# Fitting a nanobody to an acidic, helical surface

How do you grip a surface where carboxylates crowd around a few oily side chains? Covering the hydrophobic groups is favorable, but any charge buried along the way loses its water and needs a new partner. That is the problem posed by this mostly helical site on an MTTase N-terminal domain-containing protein from a Gemmatimonadota bacterium.

Target sequence: MRPDVMRDVAVVQYEFEAVGAPDGPHIALVTLGCDKNTVDSERILASSVGHGARVSSDVRRADVLIVNTCGFIQDAKEQSIETILDACDLKARGQLSAVVAVGCLVQRYKTELEHEIPEVDFLHGID

Starting nanobody: EVQLVESGGGLVQAGGSLRLSCVASGITSKNPMLAWYRQPPGNERDWVATIVRDKPRYADSVKGRFTVSRDNAKNTLYLQMNSLEPEDTATYYCWDIIRDIWGQGTLVTVSS

The predicted pose of the binder on its target:
Amino acid sequence: MRPDVMRDVAVVQYEFEAVGAPDGPHIALVTLGCDKNTVDSERILASSVGHGARVSSDVRRADVLIVNTCGFIQDAKEQSIETILDACDLKARGQLSAVVAVGCLVQRYKTELEHEIPEVDFLHGID
Amino acid sequence: EVQLVESGGGLVQAGGSLRLSCVASGITSKNPMLAWYRQPPGNERDWVATIVRDKPRYADSVKGRFTVSRDNAKNTLYLQMNSLEPEDTATYYCWDIIRDIWGQGTLVTVSS
């Protein structure tokens, strides 16, 4: 993820120190959008740590990037799509093993995203 | 106010060509992902092609026959349709996922 994507939109970013198993697979979790996504991100974080992962907001050191997307705010939708596309570029360069998109953008547009960005490894809505 | 306006549809014989345009009025920001969809008569809307930044993607049914492109200076998305078949008969729409807006559509009729 490029830092300029995070600076250019009025979007809530949940930055945090790494938690979980120090020797586990490293998952970066990026939360975009409004306060509602913070609750979903806390659930993802807890589940990932419970399965033995090391979770942070640091994309540069991650094996897997999970993008918790927003479908409500236009600027957050734009940032969500750009973040997914940047993640897919990182995967193509070999830095990431997998790209996962979750959240309300995915809930609303899963079929379209499957067609339009097939490089995403997993698409999961809010459920 | 933001609108998408499609044009270029019409009646064409099988084997012919058409170029569709979608002009995005009122948009000042770049959209990295614009799409063409089509709705055949009496059917659901189907994905046709998307341009992702500068990389095109196509439905299997149109690969090799259709080319999607964009001109950012004109805020215009194009769909070049060659080797048209009667099965391509549909109303063609452009779609902006960020704004969740559709154009009014442009009808393409391919006669046998």
């Amino acid at each position: 993820m490029r830092p300029d994507v995070m600076r250019d939109v009025a979007v809530v970013q949940y930055e945090f120190e790494a938690v979980g198993a120090p020797d586990g697979p490293h998952i970066a979790l990026v939360t975009l959008g409004c306060d509602k996504n913070t609750v979903d991100s806390e659930r993802i974080l807890a589940s990932s740590v419970g399965h033995g992962a090391r979770v942070s907001s640091d994309v540069r050191r991650a094996d897997v990037l999970i993008v918790n997307t927003c479908g409500f705010i236009q600027d957050a939708k734009e940032q969500s799509i750009e973040t997914i596309l940047d993640a897919c570029d990182l995967k193509a360069r070999g830095q990431l093993s997998a790209v996962v998109a979750v959240g309300c953008l995915v809930q609303r547009y899963k079929t379209e995203l499957e067609h339009e960005i097939p490089e995403v490894d997993f698409l999961h809505g809010i459920d | 106010e933001v609108q998408l306006v499609e044009s270029g549809g019409g009646l064409v014989q099988a084997g012919g060509s058409l170029r569709l345009s979608c002009v995005a009025s009122g948009i000042t920001s770049k959209n990295p992902m614009l799409a063409w969809y089509r709705q055949p008569p009496g059917n659901e809307r189907d994905w046709v092609a998307t341009i992702v930044r500068d990389k095109p993607r196509y439905a299997d049914s149109v690969k090799g026959r259709f080319t999607v492109s964009r001109d950012n200076a004109k805020n215009t998305l194009y769909l070049q349709m060659n080797s048209l078949e009667p099965e391509d008969t549909a109303t063609y729409y452009c779609w902006d996922i960020i704004r969740d807006i559709w154009g009014q559509g442009t009808l393409v009729t391919v006669s046998s």

All structures and outcomes here come from a structural model, so they are plausible predictions that no experiment has checked. Residues are numbered sequentially along each chain, not by an antibody scheme. Each trial mutates the nanobody and is compared with the best design so far.

## Trial 1: Position 32

Q: Pro32, in CDR1, rests against the target's Glu82 and Leu85. What happens with glutamine in its place?

A: The design ranks about the same, so proline stays. Gln32 finds no steady partner and the nanobody's Ile97 leaves target Ile81, while Ile98 gains a backbone hydrogen bond to target Gln74. These changes may cancel.

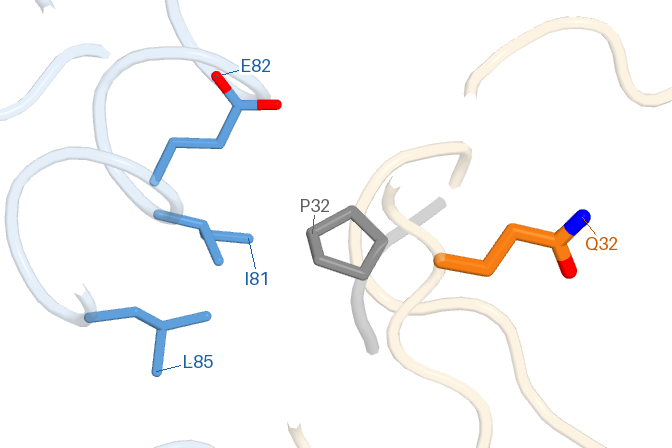
Glutamine in place of Pro32 near target Ile81, Glu82 and Leu85, with the old side chain gray, the new one orange and target residues blue. Only one of the repeated predictions is pictured each time, with dashes for its possible hydrogen bonds; only those that persist from model to model count as bonds in the text.

## Trial 2: Position 99

Q: In CDR3, Arg99 lies against the target's Gln74. How does asparagine fare there?

A: It is predicted to strengthen binding, and is carried forward. Asn99 hydrogen-bonds to Gln74, although the nanobody's Pro32 slips off target Leu85. A short amide probably pairs with glutamine more neatly than a long, flexible arginine.

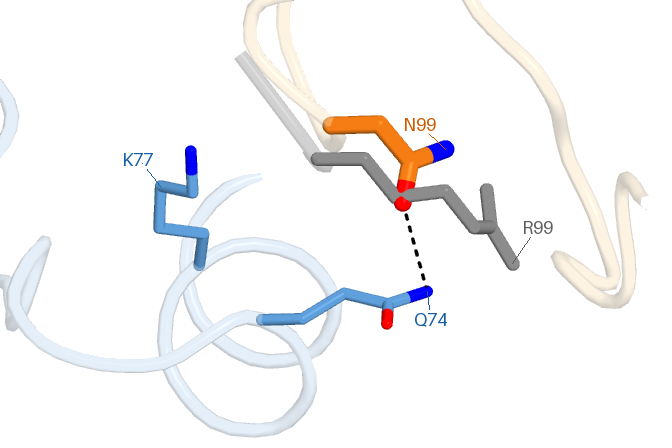
Asparagine in place of Arg99, with target Gln74 and Lys77.

## Trial 3: Position 29

Q: Ser29, in CDR1, only grazes the target's Gln74 and Glu78. Does threonine change anything?

A: The ranking hardly moves, and serine remains. Thr29 packs against Glu78, but this peripheral contact seems to be worth little.

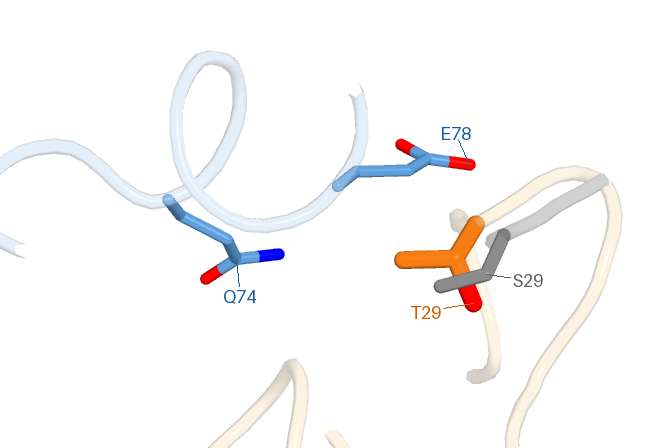
Threonine in place of Ser29, with target Gln74 and Glu78.

## Trial 4: Position 35

Q: The nanobody's Ala35 just brushes target Glu116. What about tyrosine in place of Ala35?

A: This ranks far worse and is dropped. The model can no longer place the nanobody with confidence. Alanine's light contact probably does not mean there is room for an aromatic ring.

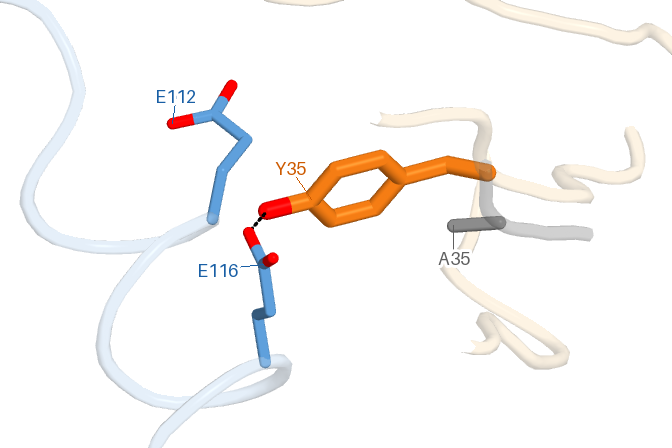
Tyrosine in place of Ala35, with target Glu112 and Glu116.

## Trial 5: Positions 28, 97 and 100

Q: The nanobody's Thr28 has no steady target contact, and Ile97 packs against target Tyr109 and Leu113. Its Asp100 forms a salt bridge with target Arg108 and both hydrogen-bonds to and packs against Tyr109. What comes of leucine at 28, phenylalanine at 97 and glutamate at 100?

A: Predicted binding weakens sharply, and none is kept. No reliable pose emerges. The ring might crowd the hydrophobic patch, or glutamate might overreach its partners, but the mutations cannot be judged separately.

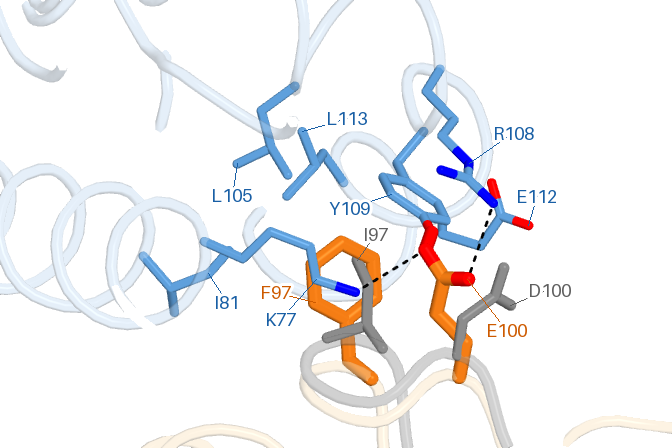
Phenylalanine in place of Ile97 and glutamate in place of Asp100, with target residues including Arg108, Tyr109 and Leu113.

## Trial 6: Position 100

Q: How does asparagine alone do in place of Asp100, the partner of target Arg108 and Tyr109?

A: It ranks far worse, so aspartate stays. The binding pose becomes uncertain. Asparagine keeps nearly the same shape but lacks the charge, which suggests that the salt bridge to Arg108 is an anchor.

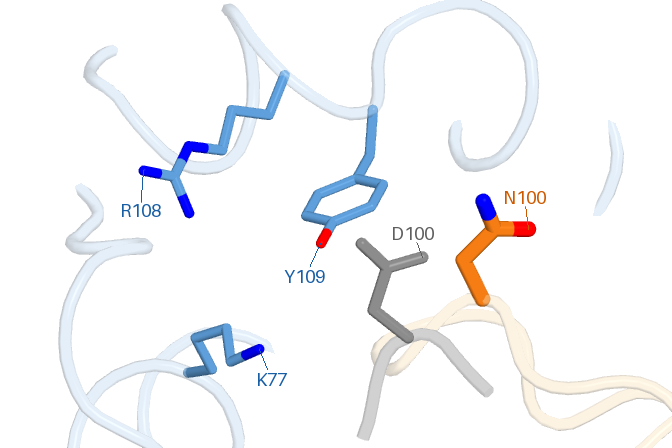
Asparagine in place of Asp100, with target Lys77, Arg108 and Tyr109.

## Trial 7: Position 52

Q: Val52, in CDR2, touches the target's Leu85. What does lysine do there?

A: It is predicted to weaken binding greatly and is discarded. The model settles on no convincing complex. Despite the acids nearby, lysine may end up partly buried without a well-placed counter-charge.

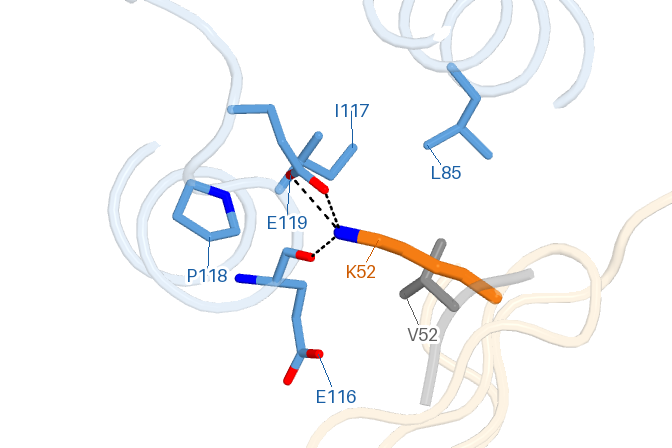
Lysine in place of Val52, with target residues including Leu85, Glu116 and Glu119.

## Trial 8: Position 53

Q: Arg53, in CDR2, packs against target Leu85 and forms salt bridges with Asp86 and Asp89. How does lysine compare?

A: Lysine ranks worse, and arginine is retained. Lys53 keeps all those contacts. Elsewhere, the nanobody's Asn31 gains a backbone hydrogen bond with target Glu82, and its Asp100 stops packing against Tyr109. Arginine's broad guanidinium group may span two carboxylates better than a single ammonium does.

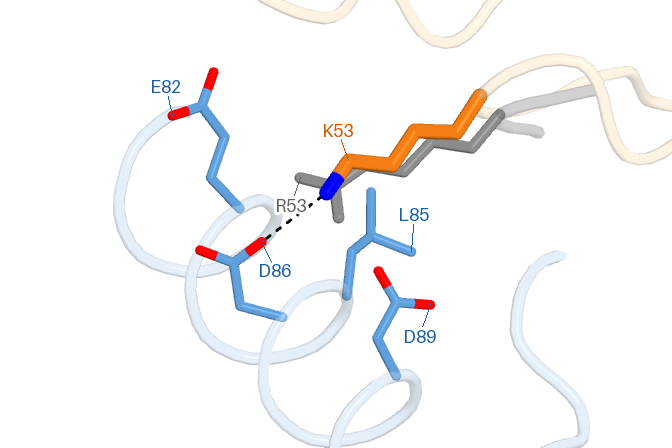
Lysine in place of Arg53, with target Glu82, Leu85, Asp86 and Asp89.

## Trial 9: Positions 97, 99 and 100

Q: In CDR3, Ile97 contacts target Tyr109 and Leu113, Asn99 hydrogen-bonds to Gln74, and Asp100 holds Arg108 and Tyr109. What follows from arginine at 97, aspartate at 99 and glutamine at 100?

A: The trio ranks far worse and is set aside, with no dependable pose. Losing the charge at 100 could be enough, as trial 6 suggests, though arginine may also suit the oily patch poorly.

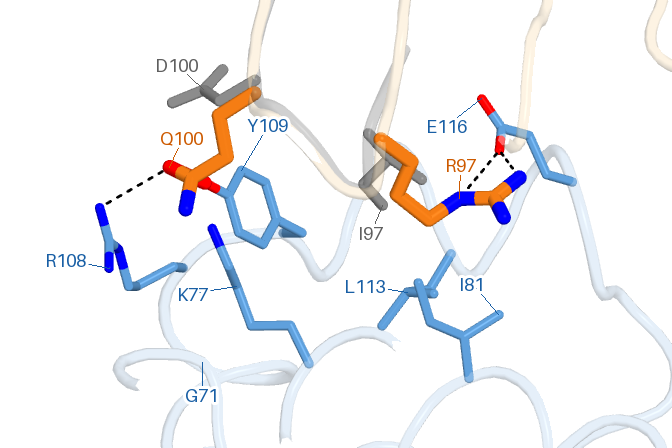
Arginine in place of Ile97 and glutamine in place of Asp100, with target residues including Arg108, Tyr109 and Leu113.

## Trial 10: Position 29 again

Q: What about proline in place of the nanobody's Ser29, which skims target Gln74 and Glu78?

A: Predicted binding is essentially unchanged, so serine stays. Pro29 leans on Glu78 as threonine did. This position appears tolerant of small residues.

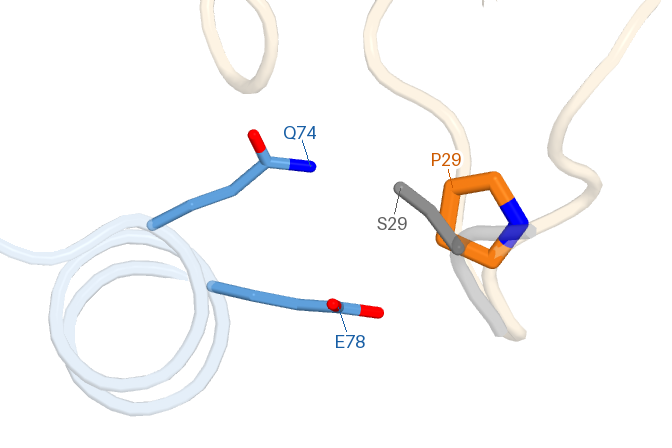
Proline in place of Ser29, with target Gln74 and Glu78.

## Trial 11: Position 50

Q: Thr50, in CDR2, packs against the target's Glu116. What is the effect of asparagine?

A: The design ranks better and becomes the best so far. Asn50 keeps the packing and adds a hydrogen bond to the backbone of Glu116. Its amide likely reaches a group that threonine's shorter side chain cannot hold steadily.

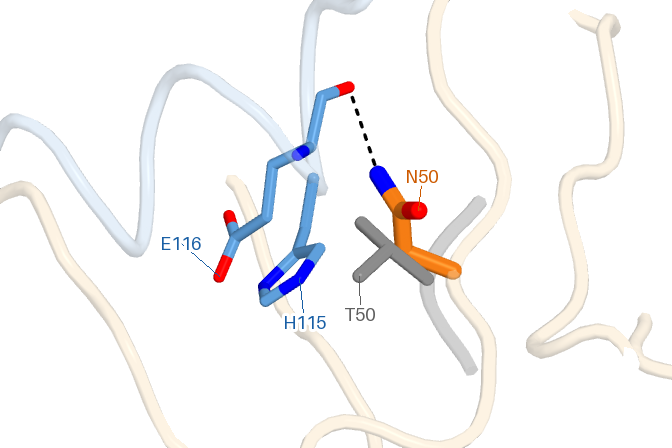
Asparagine in place of Thr50, with target His115 and Glu116.

## Trial 12: Positions 31, 52 and 97

Q: The nanobody's Asn31 hydrogen-bonds to target Glu82, and Val52 touches Leu85. Its Ile97 packs against target Tyr109 and Leu113 and makes a backbone hydrogen bond with Lys77. How do lysine at 31, histidine at 52 and leucine at 97 fare together?

A: They rank about level and are not adopted. Lys31 forms a salt bridge with Glu82, His52 hydrogen-bonds to and packs against target Glu116, and Leu97 trades Leu113 for Ile81. Losses may offset these gains: the nanobody's Lys30, Met33 and Trp95 release target Glu78, Glu116 and Glu112, respectively.

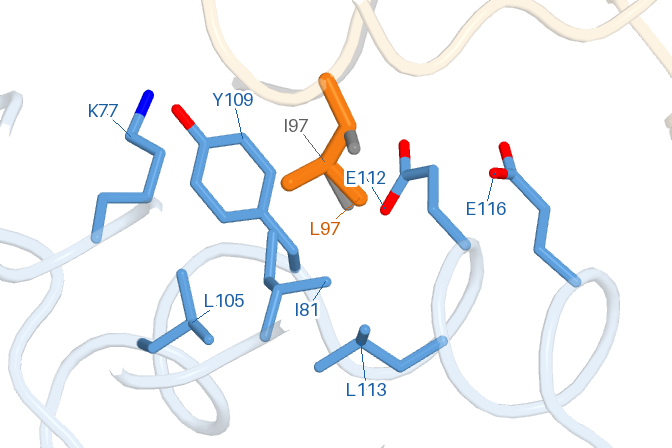
Leucine in place of Ile97, with target residues including Lys77, Ile81, Tyr109 and Leu113.

## Trial 13: Position 57

Q: Arg57, in CDR2, lies on target Pro118 and forms a salt bridge with Glu119. What happens with lysine?

A: The mutation is predicted to weaken binding, so arginine stays. Lys57 makes the same contacts, which leaves the drop unexplained.

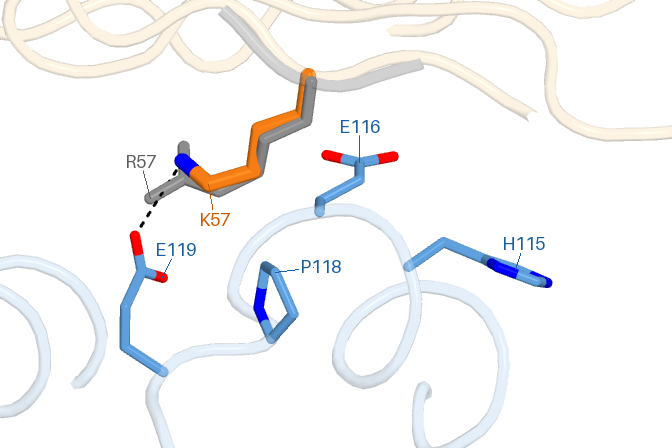
Lysine in place of Arg57, with target His115, Glu116, Pro118 and Glu119.

## Trial 14: Position 31

Q: The nanobody's Asn31 hydrogen-bonds to target Glu82. What does lysine do on its own there?

A: There is little difference in rank, and asparagine remains. This time Lys31 misses Glu82 and only grazes target Glu78, while other contacts reshuffle. The salt bridge of trial 12 seems to depend on its surroundings.

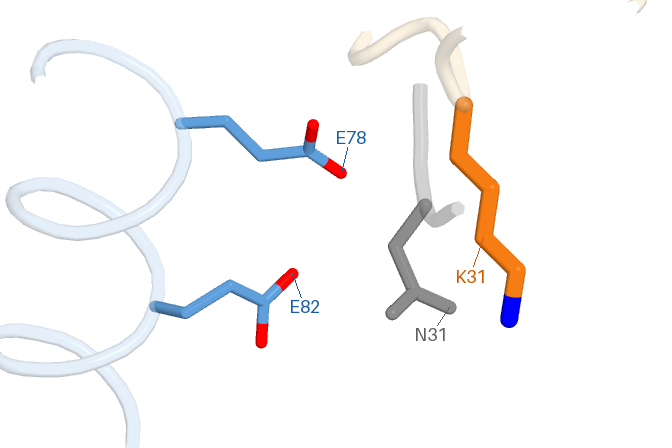
Lysine in place of Asn31, with target Glu78 and Glu82.

## Trial 15: Positions 52, 57 and 97

Q: The nanobody's Val52 touches target Leu85, Arg57 holds Pro118 and Glu119, and Ile97 contacts Lys77, Tyr109 and Leu113. What about histidine at 52, lysine at 57 and leucine at 97?

A: Together they are predicted to strengthen binding, and all are carried forward. His52 hydrogen-bonds to and packs against target Glu116, while Lys57 keeps arginine's partners. Leu97 loses the backbone bond with Lys77 but covers target Ile81, Tyr109 and Leu113. The nanobody's Met33 also reaches Ile81, and Ile98 gains a backbone hydrogen bond to target Gln74.

Fuller packing and another partner for Glu116 may explain the gain, but no single mutation can take credit. Lys57 alone ranked worse, and His52 and Leu97 gave no net gain alongside Lys31.

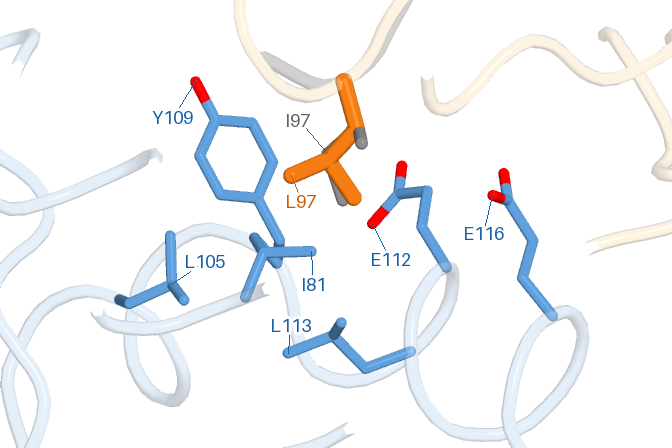
Leucine in place of Ile97, with target residues including Ile81, Tyr109 and Leu113.

## Trial 16: Positions 50, 52 and 97

Q: The nanobody's Asn50 and His52 both hydrogen-bond to and pack against target Glu116, and Leu97 covers Ile81, Tyr109 and Leu113. What comes of leucine at 50, tyrosine at 52 and isoleucine at 97?

A: The variant ranks far worse and is dropped. Its placement on the target is unresolved. Isoleucine worked at 97 earlier, so suspicion falls on the other two: leucine's side chain cannot hydrogen-bond, and tyrosine may be too large.

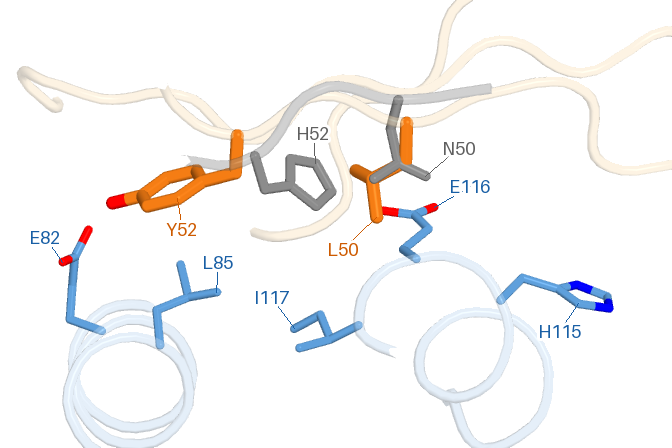
Tyrosine in place of His52 and leucine in place of Asn50, laid onto the earlier design's pose, with target residues including Leu85, His115 and Glu116.

## What this target wants

The best design overall comes from trial 15 and carries Asn50, His52, Lys57, Leu97 and Asn99 as its mutations. It ranks far better than the start, with a confidently predicted interface.

Final nanobody: EVQLVESGGGLVQAGGSLRLSCVASGITSKNPMLAWYRQPPGNERDWVANIHRDKPKYADSVKGRFTVSRDNAKNTLYLQMNSLEPEDTATYYCWDLINDIWGQGTLVTVSS

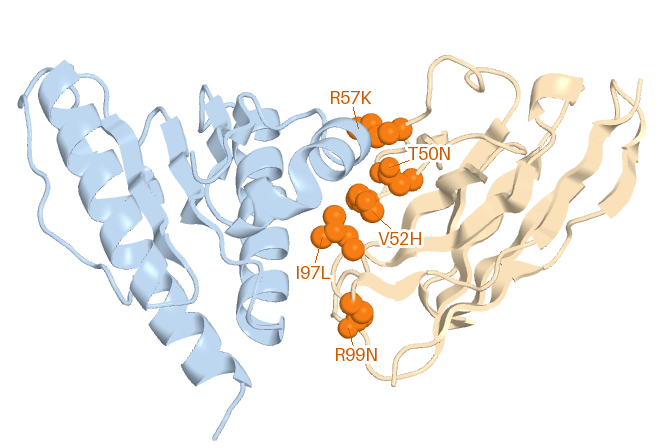
The final complex, with the target pale blue, the nanobody pale orange and the mutated side chains as orange spheres.

The predictions favor matched charges around a hydrophobic center. On the nanobody, that means aspartate at 100 for target Arg108 and Tyr109, and arginine at 53 for target Glu82, Asp86 and Asp89. A positive residue at 57 meets target Glu119, with arginine preferred in the single comparison.

Between them, the models favor leucine or isoleucine at 97 on the target's Ile81, Tyr109 and Leu113, supported by the nanobody's Met33 and Trp95. Target Glu116 takes hydrogen bonds from the nanobody's Tyr37, Asn50 and His52, while target Gln74 pairs with a short amide at 99.

The substitutions tried at nanobody positions 29, 31 and 32 make little predicted difference on their own. The predictions argue against a bulky ring at 35, lysine at 52 or 53, and removing the charge at 100.